# Nanobody design against the PUA domain of glutamate 5-kinase 2

The surface under review is a group of β-strands, bordered by a short helical segment and several loops, on the PUA domain of Bacillus subtilis glutamate 5-kinase 2. The binder is a 124-residue nanobody. All structures and binding effects here are computed predictions, not measurements.

Target sequence: EGEMILSDDCSRKITNGQSSLYLDGVQKIKGKFKSGSVVRLMDSKGTEIGLGIVNYSSVQLQEPEKKKELTNRALID

Starting nanobody: QVQLVESVGGLVQPGDSLRLSCAASGPTSSIYATAWFRQVPGKEREFVSHIKSDGRIHYADSVEGRFTISRDSAKRTVYLQMNTLAPEDTAAYYCAALEPPPRGGPNILRQASWGQGTLVTVSS

Structure prediction before any mutation:
């Protein structure tokens, strides 16, 4: 049970193939998941825009020190 | 368009095992990963397991150690071996084929091709 709620700008860019997913595009993380899980990607209105295989766990994505480390790392495989 | 045909599920007792299969047809060389999800009525779909085309495997915490995903590439079929079943595992199980991003740049999003689902009931 894993979801990531994305900003409108991020959702649009990803849907159009213009960008990968970076941490600054994630508004909210719902549920628990491990690195390698398949996670639902949602726009700000709660509509599922696709699925992604995550490079990091839900815990890693929410840790303050990891957020600094992950700034320029693609979150989705 | 990739098409997926899931095996028939079943009604089993707690502690029993059951194996599900998901056979793919169509342009299967485009599949990036095959995943299993499950859904209890009234709840959202829950990730169970996946196997990537390169063979890497991941499990949800709730099933790790009890369920095993595997692939027979010659048969284009992915299996989910479910051991030590409990009433909490009762759900409709779906397989999904995830395709790689399209040409023209990085795009991590694909719509999954879904099977029709198969009901697994573990009696209490």

Numbering is sequential along each chain and follows no antibody scheme. Residues belong to the binder unless marked as the target's. Each mutant is made from, and compared with, the current lead, initially the starting nanobody.

## 1. Positions 105, 106 and 109

CDR3 receives arginine in place of Gly105, leucine in place of Pro106 and isoleucine in place of Leu109. The starting design has no reliable pose, so their contacts are unknown. This mutant is predicted to bind worse. It also lacks a reliable pose, leaving no contacts to explain why.

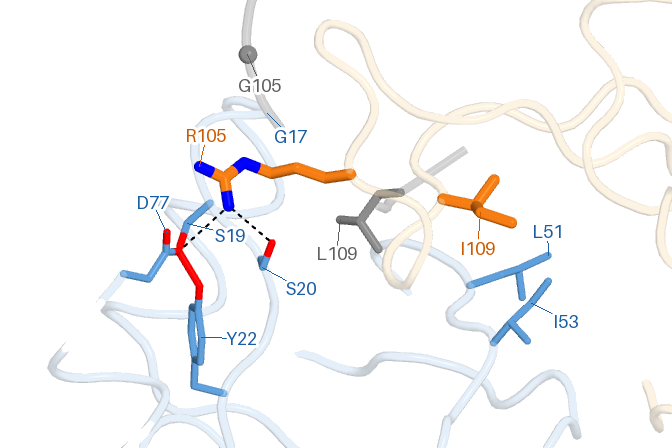
Arg105 and Ile109 with target Gly17, Ser20, Leu51 and Ile53; old side chains are gray, new ones orange and target residues blue. Throughout, dashed lines are the polar contacts of just the one model drawn; the discussion ignores those that don't recur across predictions.

## 2. Positions 107 and 111

Still without known contacts, CDR3 takes glycine in place of Asn107 and glutamate in place of Gln111. The predicted verdict is a greatly improved binder, which becomes the current lead.

A defined pose appears. Gly107 grazes target Leu51, Gly52, Ile76 and Asp77, while Glu111 rests on target Leu51 despite the like charge of nearby target Glu48. Losing a side chain may let the loop lie closer, though neither substitution is tested alone.

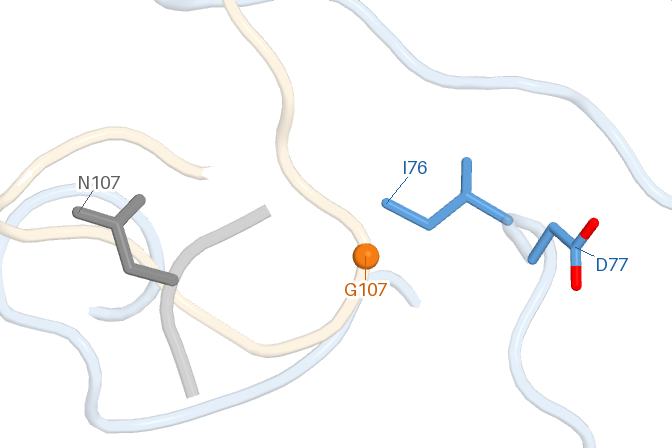
Glycine in place of Asn107 near target Ile76 and Asp77, with the old binder overlaid on the new pose.

## 3. Positions 58 and 59

CDR2 takes asparagine in place of His58, which lies against target Gly36, and tryptophan in place of Tyr59, whose backbone hydrogen-bonds to target Lys34. Computed binding is tighter, and both substitutions enter the current lead.

Those contacts persist, and Trp59 now also packs against target Lys34. A broad indole suits lysine's hydrocarbon stem, which may offset the loss of salt bridges from Arg56 to target Asp77 and from Asp61 to target Lys34.

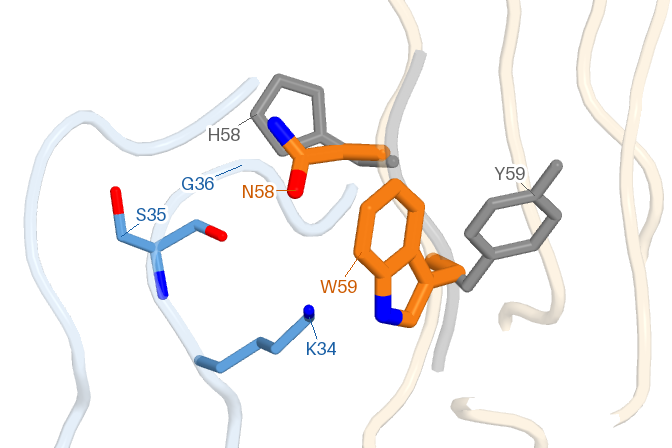
Asn58 and Trp59 beside target Lys34, Ser35 and Gly36.

## 4. Positions 104 and 108

This mutant has alanine in place of Gly104, which brushes target Ile14, Thr15 and Gly17, and valine in place of Ile108, which packs against target Ile14 and Ile76. It is predicted to fall far short of the current lead.

Ala104 touches only target Thr15, and Val108 trades target Ile14 for Ser20. Gly105 loses its backbone hydrogen bond to target Ile14, and Pro106 leaves target Ser19 and Ser20. The shorter valine may let CDR3 slip, despite new packing from Leu109 and His50.

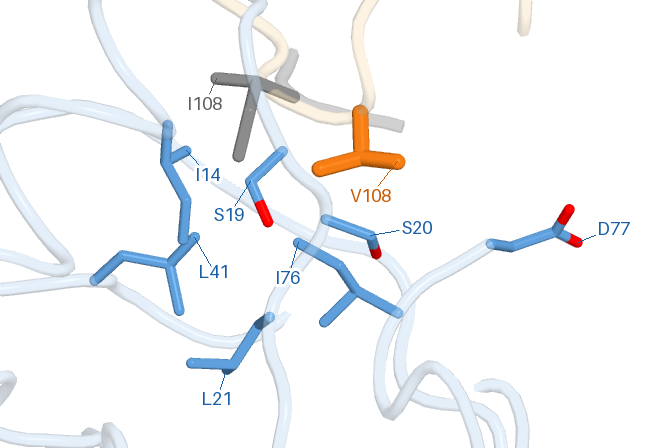
Valine in place of Ile108 among target Ile14, Ser20 and Ile76.

## 5. Positions 104, 107 and 111

The substitutions are serine in place of Gly104, glutamine in place of Gly107 and isoleucine in place of Glu111. The glycines lightly touch the target's helix and C-terminal region respectively, and Glu111 rests on target Leu51. The mutant is expected to bind far worse.

No dependable pose remains. Removing the like charge near target Glu48 does not rescue it, perhaps because the new side chains crowd the loop.

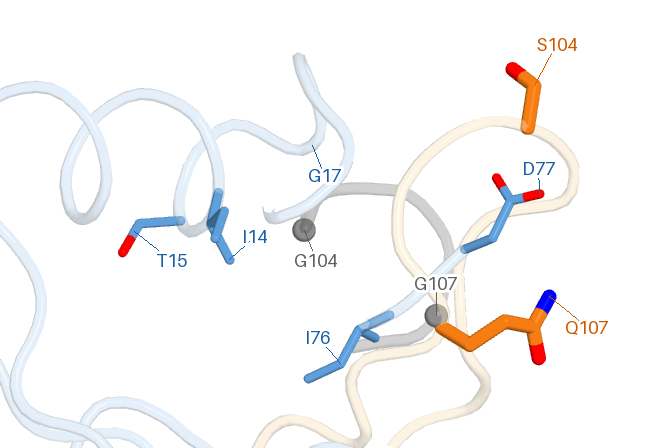
Ser104 and Gln107 with target Ile14, Thr15, Ile76 and Asp77.

## 6. Positions 57, 103 and 104

Here threonine goes in place of Ile57, which has no stable contact, glycine in place of Arg103, which grazes target Thr15, and alanine in place of Gly104, beside the target's helix. The prediction is a roughly equivalent binder, so the current lead stays.

Thr57 makes no stable contact either. Gly103 gains a backbone hydrogen bond to target Gly17, while Pro106 leaves target Ser19. Ala104 keeps glycine's light contacts, suggesting that valine was the larger problem in mutant 4.

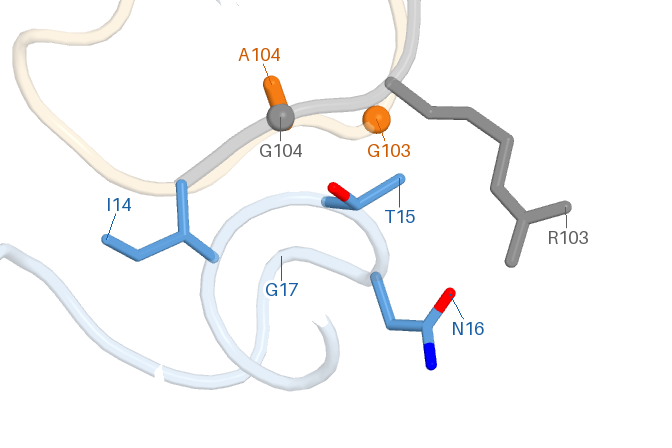
Gly103 and Ala104 along target Ile14, Thr15, Asn16 and Gly17.

## 7. Positions 50 and 105

This mutant carries isoleucine in place of His50 and lysine in place of Gly105. His50 hydrogen-bonds to the backbone of target Gly36 and packs against target Val38 and Ile53; Gly105 bonds backbone to backbone with target Ile14. Computed binding is much weaker.

The pose shifts, Ile50 retains only target Ile53, and Lys105 has no lasting contact. Trp59 and Pro106 lose their packing, although Leu98 reaches target Ile53. Isoleucine cannot supply histidine's hydrogen bond, and lysine may not fit the turn.

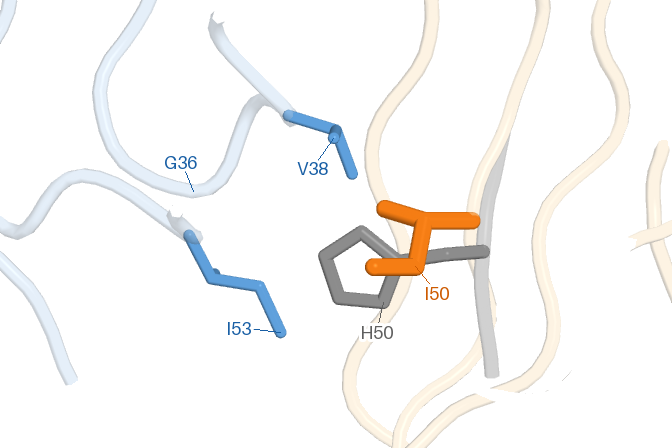
Isoleucine in place of His50 with target Gly36, Val38 and Ile53.

## 8. Positions 56, 106 and 107

Threonine goes in place of Arg56, arginine in place of Pro106 and asparagine in place of Gly107. Arg56 and Gly107 both brush target Asp77, while Pro106 packs against target Ser19 and Ser20, its backbone hydrogen-bonding to the latter. The mutant is predicted to underperform the current lead badly.

Its pose is uncertain. Restoring Asn107 and removing proline's rigid ring could each upset the CDR3 turn.

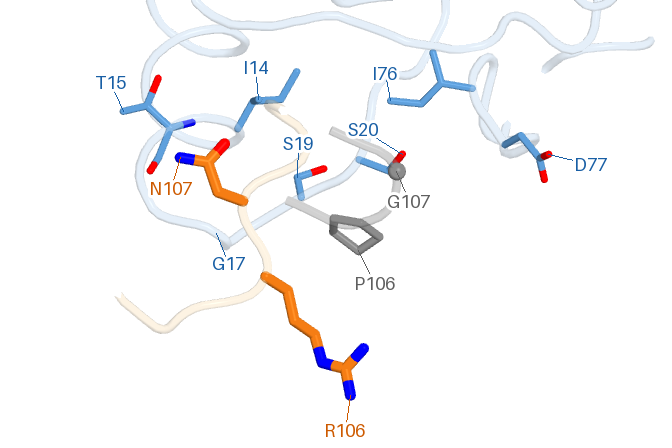
Arg106 and Asn107 near target Ser19, Ser20, Ile76 and Asp77, with the mutant overlaid on the earlier pose.

## 9. Positions 59, 98 and 104

The substitutions are tyrosine in place of Trp59, which covers target Lys34, isoleucine in place of Leu98, which contacts target Val38, and lysine in place of Gly104, beside the target's helix. This mutant is modelled to bind far worse.

It cannot be placed reliably. Tyr59 is compatible with a pose in mutant 2, so suspicion falls more on the β-branched Ile98 or the long Lys104.

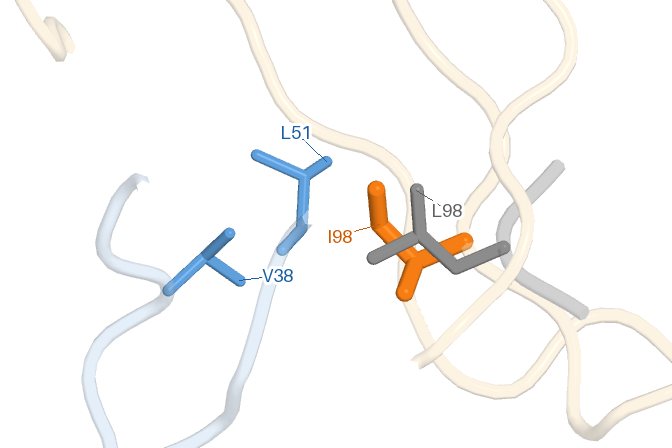
Isoleucine in place of Leu98 beside target Val38 and Leu51.

## 10. Positions 104, 106 and 107

CDR3 takes tyrosine in place of Gly104, arginine in place of Pro106 and arginine in place of Gly107. The originals lie against the target's helix, serine pair and C-terminal region respectively. The predicted verdict is a severely impaired binder.

No credible pose emerges. Arginine might seem a natural partner for target Asp77, but this much bulk probably overwhelms a compact turn.

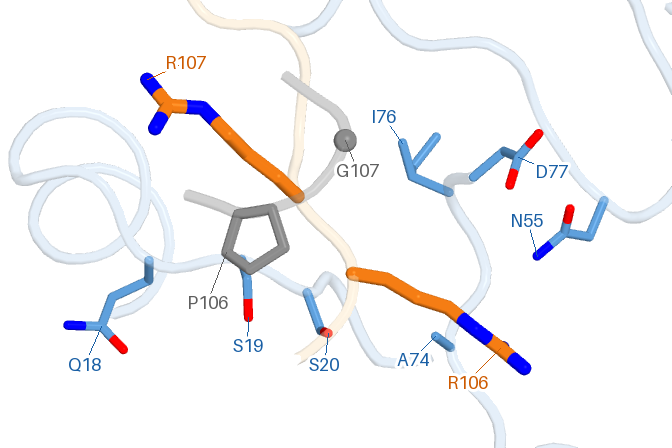
Arg106 and Arg107 with target Ser19, Ser20, Ile76 and Asp77.

## 11. Positions 103 and 109

This mutant has methionine in place of Arg103, which grazes target Thr15, and tryptophan in place of Leu109, which packs against target Leu51 and Ile53 and shares a backbone hydrogen bond with the former. Computed binding is far weaker.

The pose becomes unreliable. Position 103 accepts glycine in mutant 6, so an oversized indole at 109 is the likelier cause.

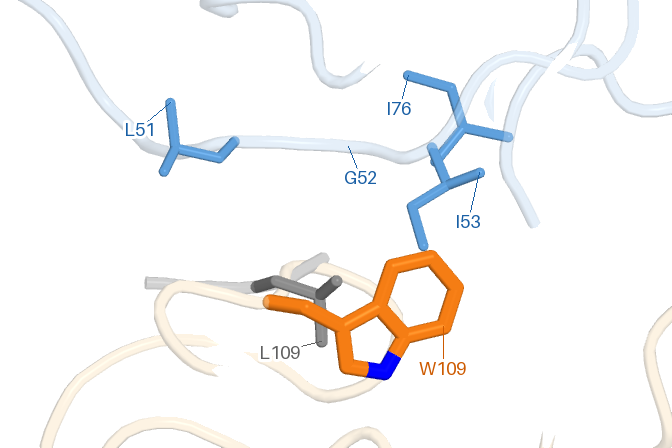
Tryptophan in place of Leu109 with target Leu51, Gly52, Ile53 and Ile76.

## 12. Positions 56, 105 and 106

Lysine goes in place of Arg56, near target Asp77, serine in place of Gly105, bonded to target Ile14, and lysine in place of Pro106, on target Ser19 and Ser20. The mutant is predicted to trail the current lead by a wide margin.

Neither lysine holds a contact, and Ser105 only skims target Thr15, Asn16 and Gly17. Leu109 abandons target Leu51 and Ile53 for Ile14 and Thr15, while Ile108 meets target Ser20. The glycine–proline pair apparently keeps its neighbours in register.

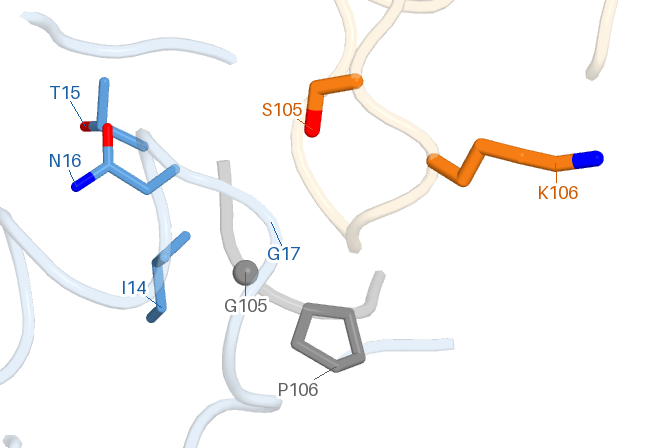
Ser105 and Lys106 near target Ile14 to Gly17, with the old binder overlaid on the new pose.

## 13. Positions 32 and 56

The substitutions are lysine in place of Tyr32 and asparagine in place of Arg56. Tyr32, in CDR1, packs against target Ile53 and hydrogen-bonds to target Asp77, which Arg56 only brushes. This mutant is expected to bind much worse.

There is no trustworthy pose. Lysine offers a complementary charge, but probably cannot replace a ring that both packs and positions a hydroxyl.

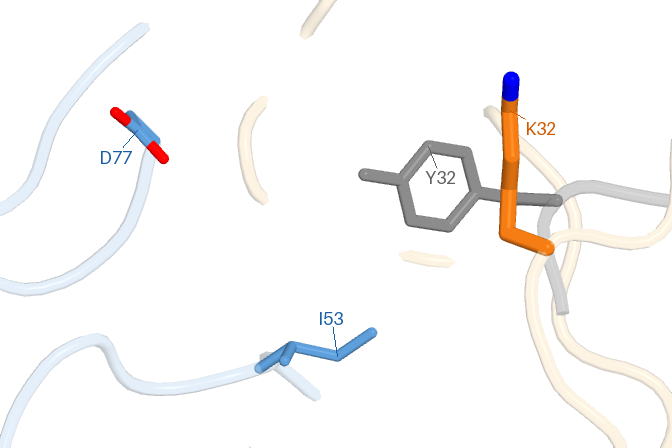
Lysine in place of Tyr32 with target Ile53 and Asp77.

## 14. Positions 33, 58 and 59

Glycine goes in place of Ala33, which grazes target Ile53, threonine in place of Asn58, on target Gly36, and valine in place of Trp59, on target Lys34. The prediction is a heavily impaired binder.

The pose shifts and Gly33 loses contact. Thr58 packs against target Lys34 and Gly36, hydrogen-bonding to the latter's backbone, but Val59 keeps only its backbone bond. The hydrogen bonds of His50 and Gly105 disappear, so Thr58's local gains seem to come at the expense of the wider fit.

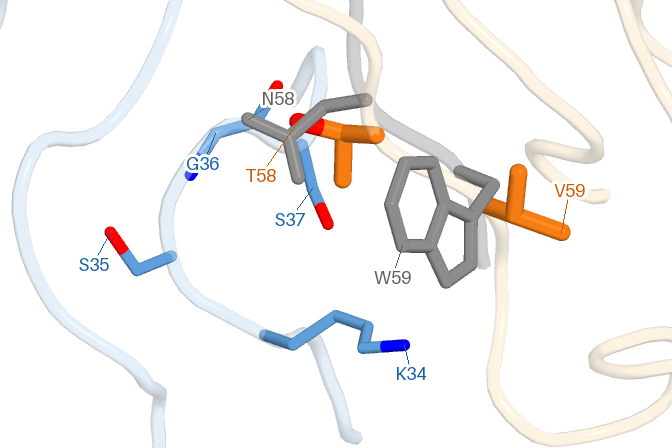
Thr58 and Val59 beside target Lys34, Ser35, Gly36 and Ser37.

## 15. Positions 101, 104 and 112

CDR3 takes phenylalanine in place of Pro101, alanine in place of Gly104 and leucine in place of Ala112. Only Gly104 has consistent contacts, lightly touching the target's helix and Gly17. Computed binding is tighter, and this mutant becomes the current lead.

Phe101 brushes target Ile49 and Gly50, Ala104 keeps glycine's contacts, and Leu112 has no stable partner. Backbone hydrogen bonds form from Arg103 to target Gly17 and from framework Arg45 to target Glu1, while Pro106 leaves target Ser19. The loop may be better seated, but no single substitution can be credited.

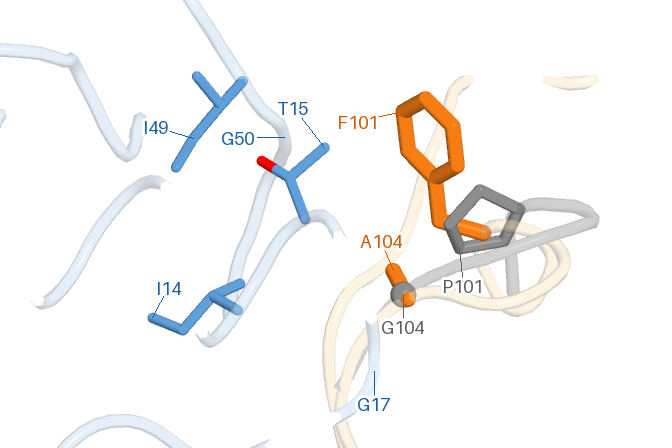
Phe101 and Ala104 with target Ile14, Thr15, Gly17, Ile49 and Gly50.

## 16. Positions 32, 58 and 98

This mutant carries arginine in place of Tyr32, glycine in place of Asn58 and valine in place of Leu98. Tyr32 engages target Ile53 and Asp77, Asn58 target Lys34 and Gly36, and Leu98 target Val38 and Leu51. It is predicted to underperform the current lead severely.

No firm pose survives, plausibly because packing and hydrogen bonding are disturbed in all three CDRs at once.

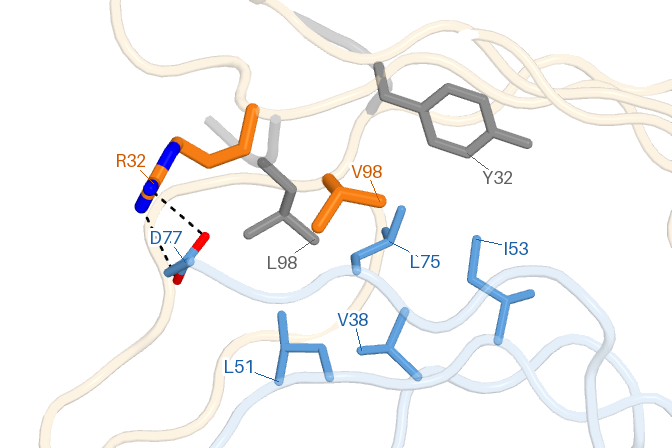
Arg32 and Val98 with target Val38, Leu51, Ile53 and Asp77.

## 17. Positions 32, 107 and 108

Glycine goes in place of Tyr32, on target Ile53 and Asp77, glutamine in place of Gly107, near target Ile76, and leucine in place of Ile108, on target Ile14 and Ile76. The mutant is modelled to bind far worse.

Its placement is uncertain. Other changes at 32 and 107 also accompany lost poses, so this says little about Leu108 itself.

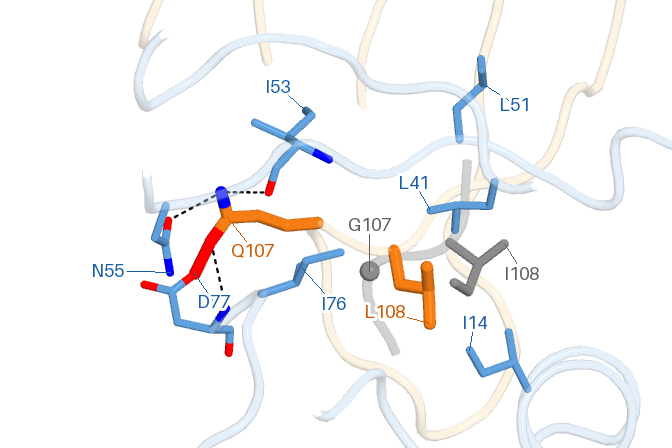
Gln107 and Leu108 among target Ile14, Leu41, Ile76 and Asp77.

## 18. Positions 101 and 109

The substitutions are tyrosine in place of Phe101, which skims target Ile49 and Gly50, and isoleucine in place of Leu109, which engages target Leu51 and Ile53. The predicted verdict is an impaired binder, and the current lead stays.

Tyr101 packs against target Gly50, Ile109 keeps leucine's contacts, and Arg56 regains its salt bridge to target Asp77. These contacts do not explain the decline.

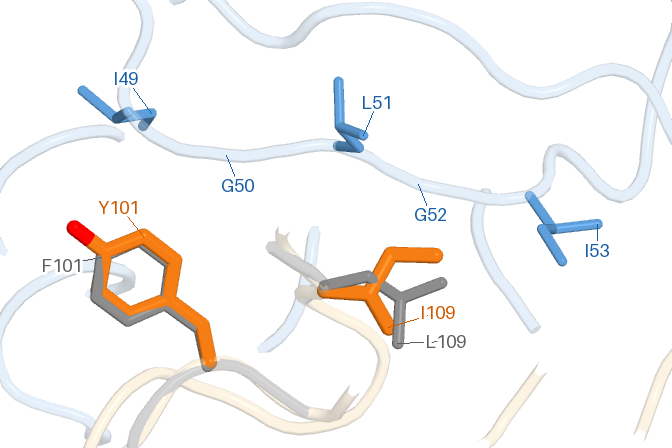
Tyr101 and Ile109 along target Ile49 to Ile53.

## The resulting design

The best design is mutant 15, which carries Asn58, Trp59, Phe101, Ala104, Gly107, Glu111 and Leu112. It is predicted to bind far better than the starting nanobody, with a confidently modelled interface.

Final sequence: QVQLVESVGGLVQPGDSLRLSCAASGPTSSIYATAWFRQVPGKEREFVSHIKSDGRINWADSVEGRFTISRDSAKRTVYLQMNTLAPEDTAAYYCAALEPFPRAGPGILRELSWGQGTLVTVSS

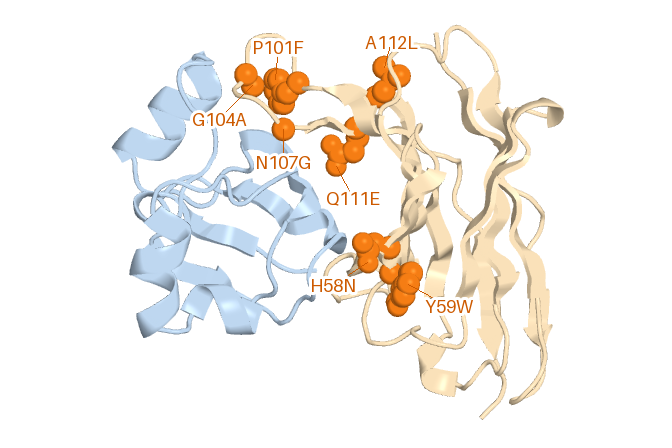
The final complex, with the target pale blue, the binder pale orange and side chains that differ from the start as orange spheres.

## What this target wants

The predictions favor close nonpolar packing over target Val38, Leu51 and Ile53, supplied by Tyr32, His50, Leu98, Leu109 and framework Phe37 and Phe47. Polar partners line that patch: Tyr32 and Lys52 engage target Asp77, His50 bonds to the backbone of target Gly36, and Asn58 and the large ring of Trp59 hold target Lys34.

In CDR3 they favor a compact turn, with glycine or alanine at 104, then Gly105, Pro106 and Gly107, and Ile108 against target Ile14 and Ile76. Backbone hydrogen bonds to target Ile14, Gly17, Ser20 and Leu51 appear to secure the loop. Positions 57 and 103 look more permissive. The like-charge pairings of Glu111 with target Glu48 and Glu44 with target Glu3 remain, with no evidence that removing them helps.

Since substitutions always come in groups, these preferences are inferences. The predictions argue against long or bulky side chains from 104 to 107, replacing Tyr32 or His50, reshaping the aliphatic residues at 98, 108 and 109, and sacrificing packing for a possible salt bridge.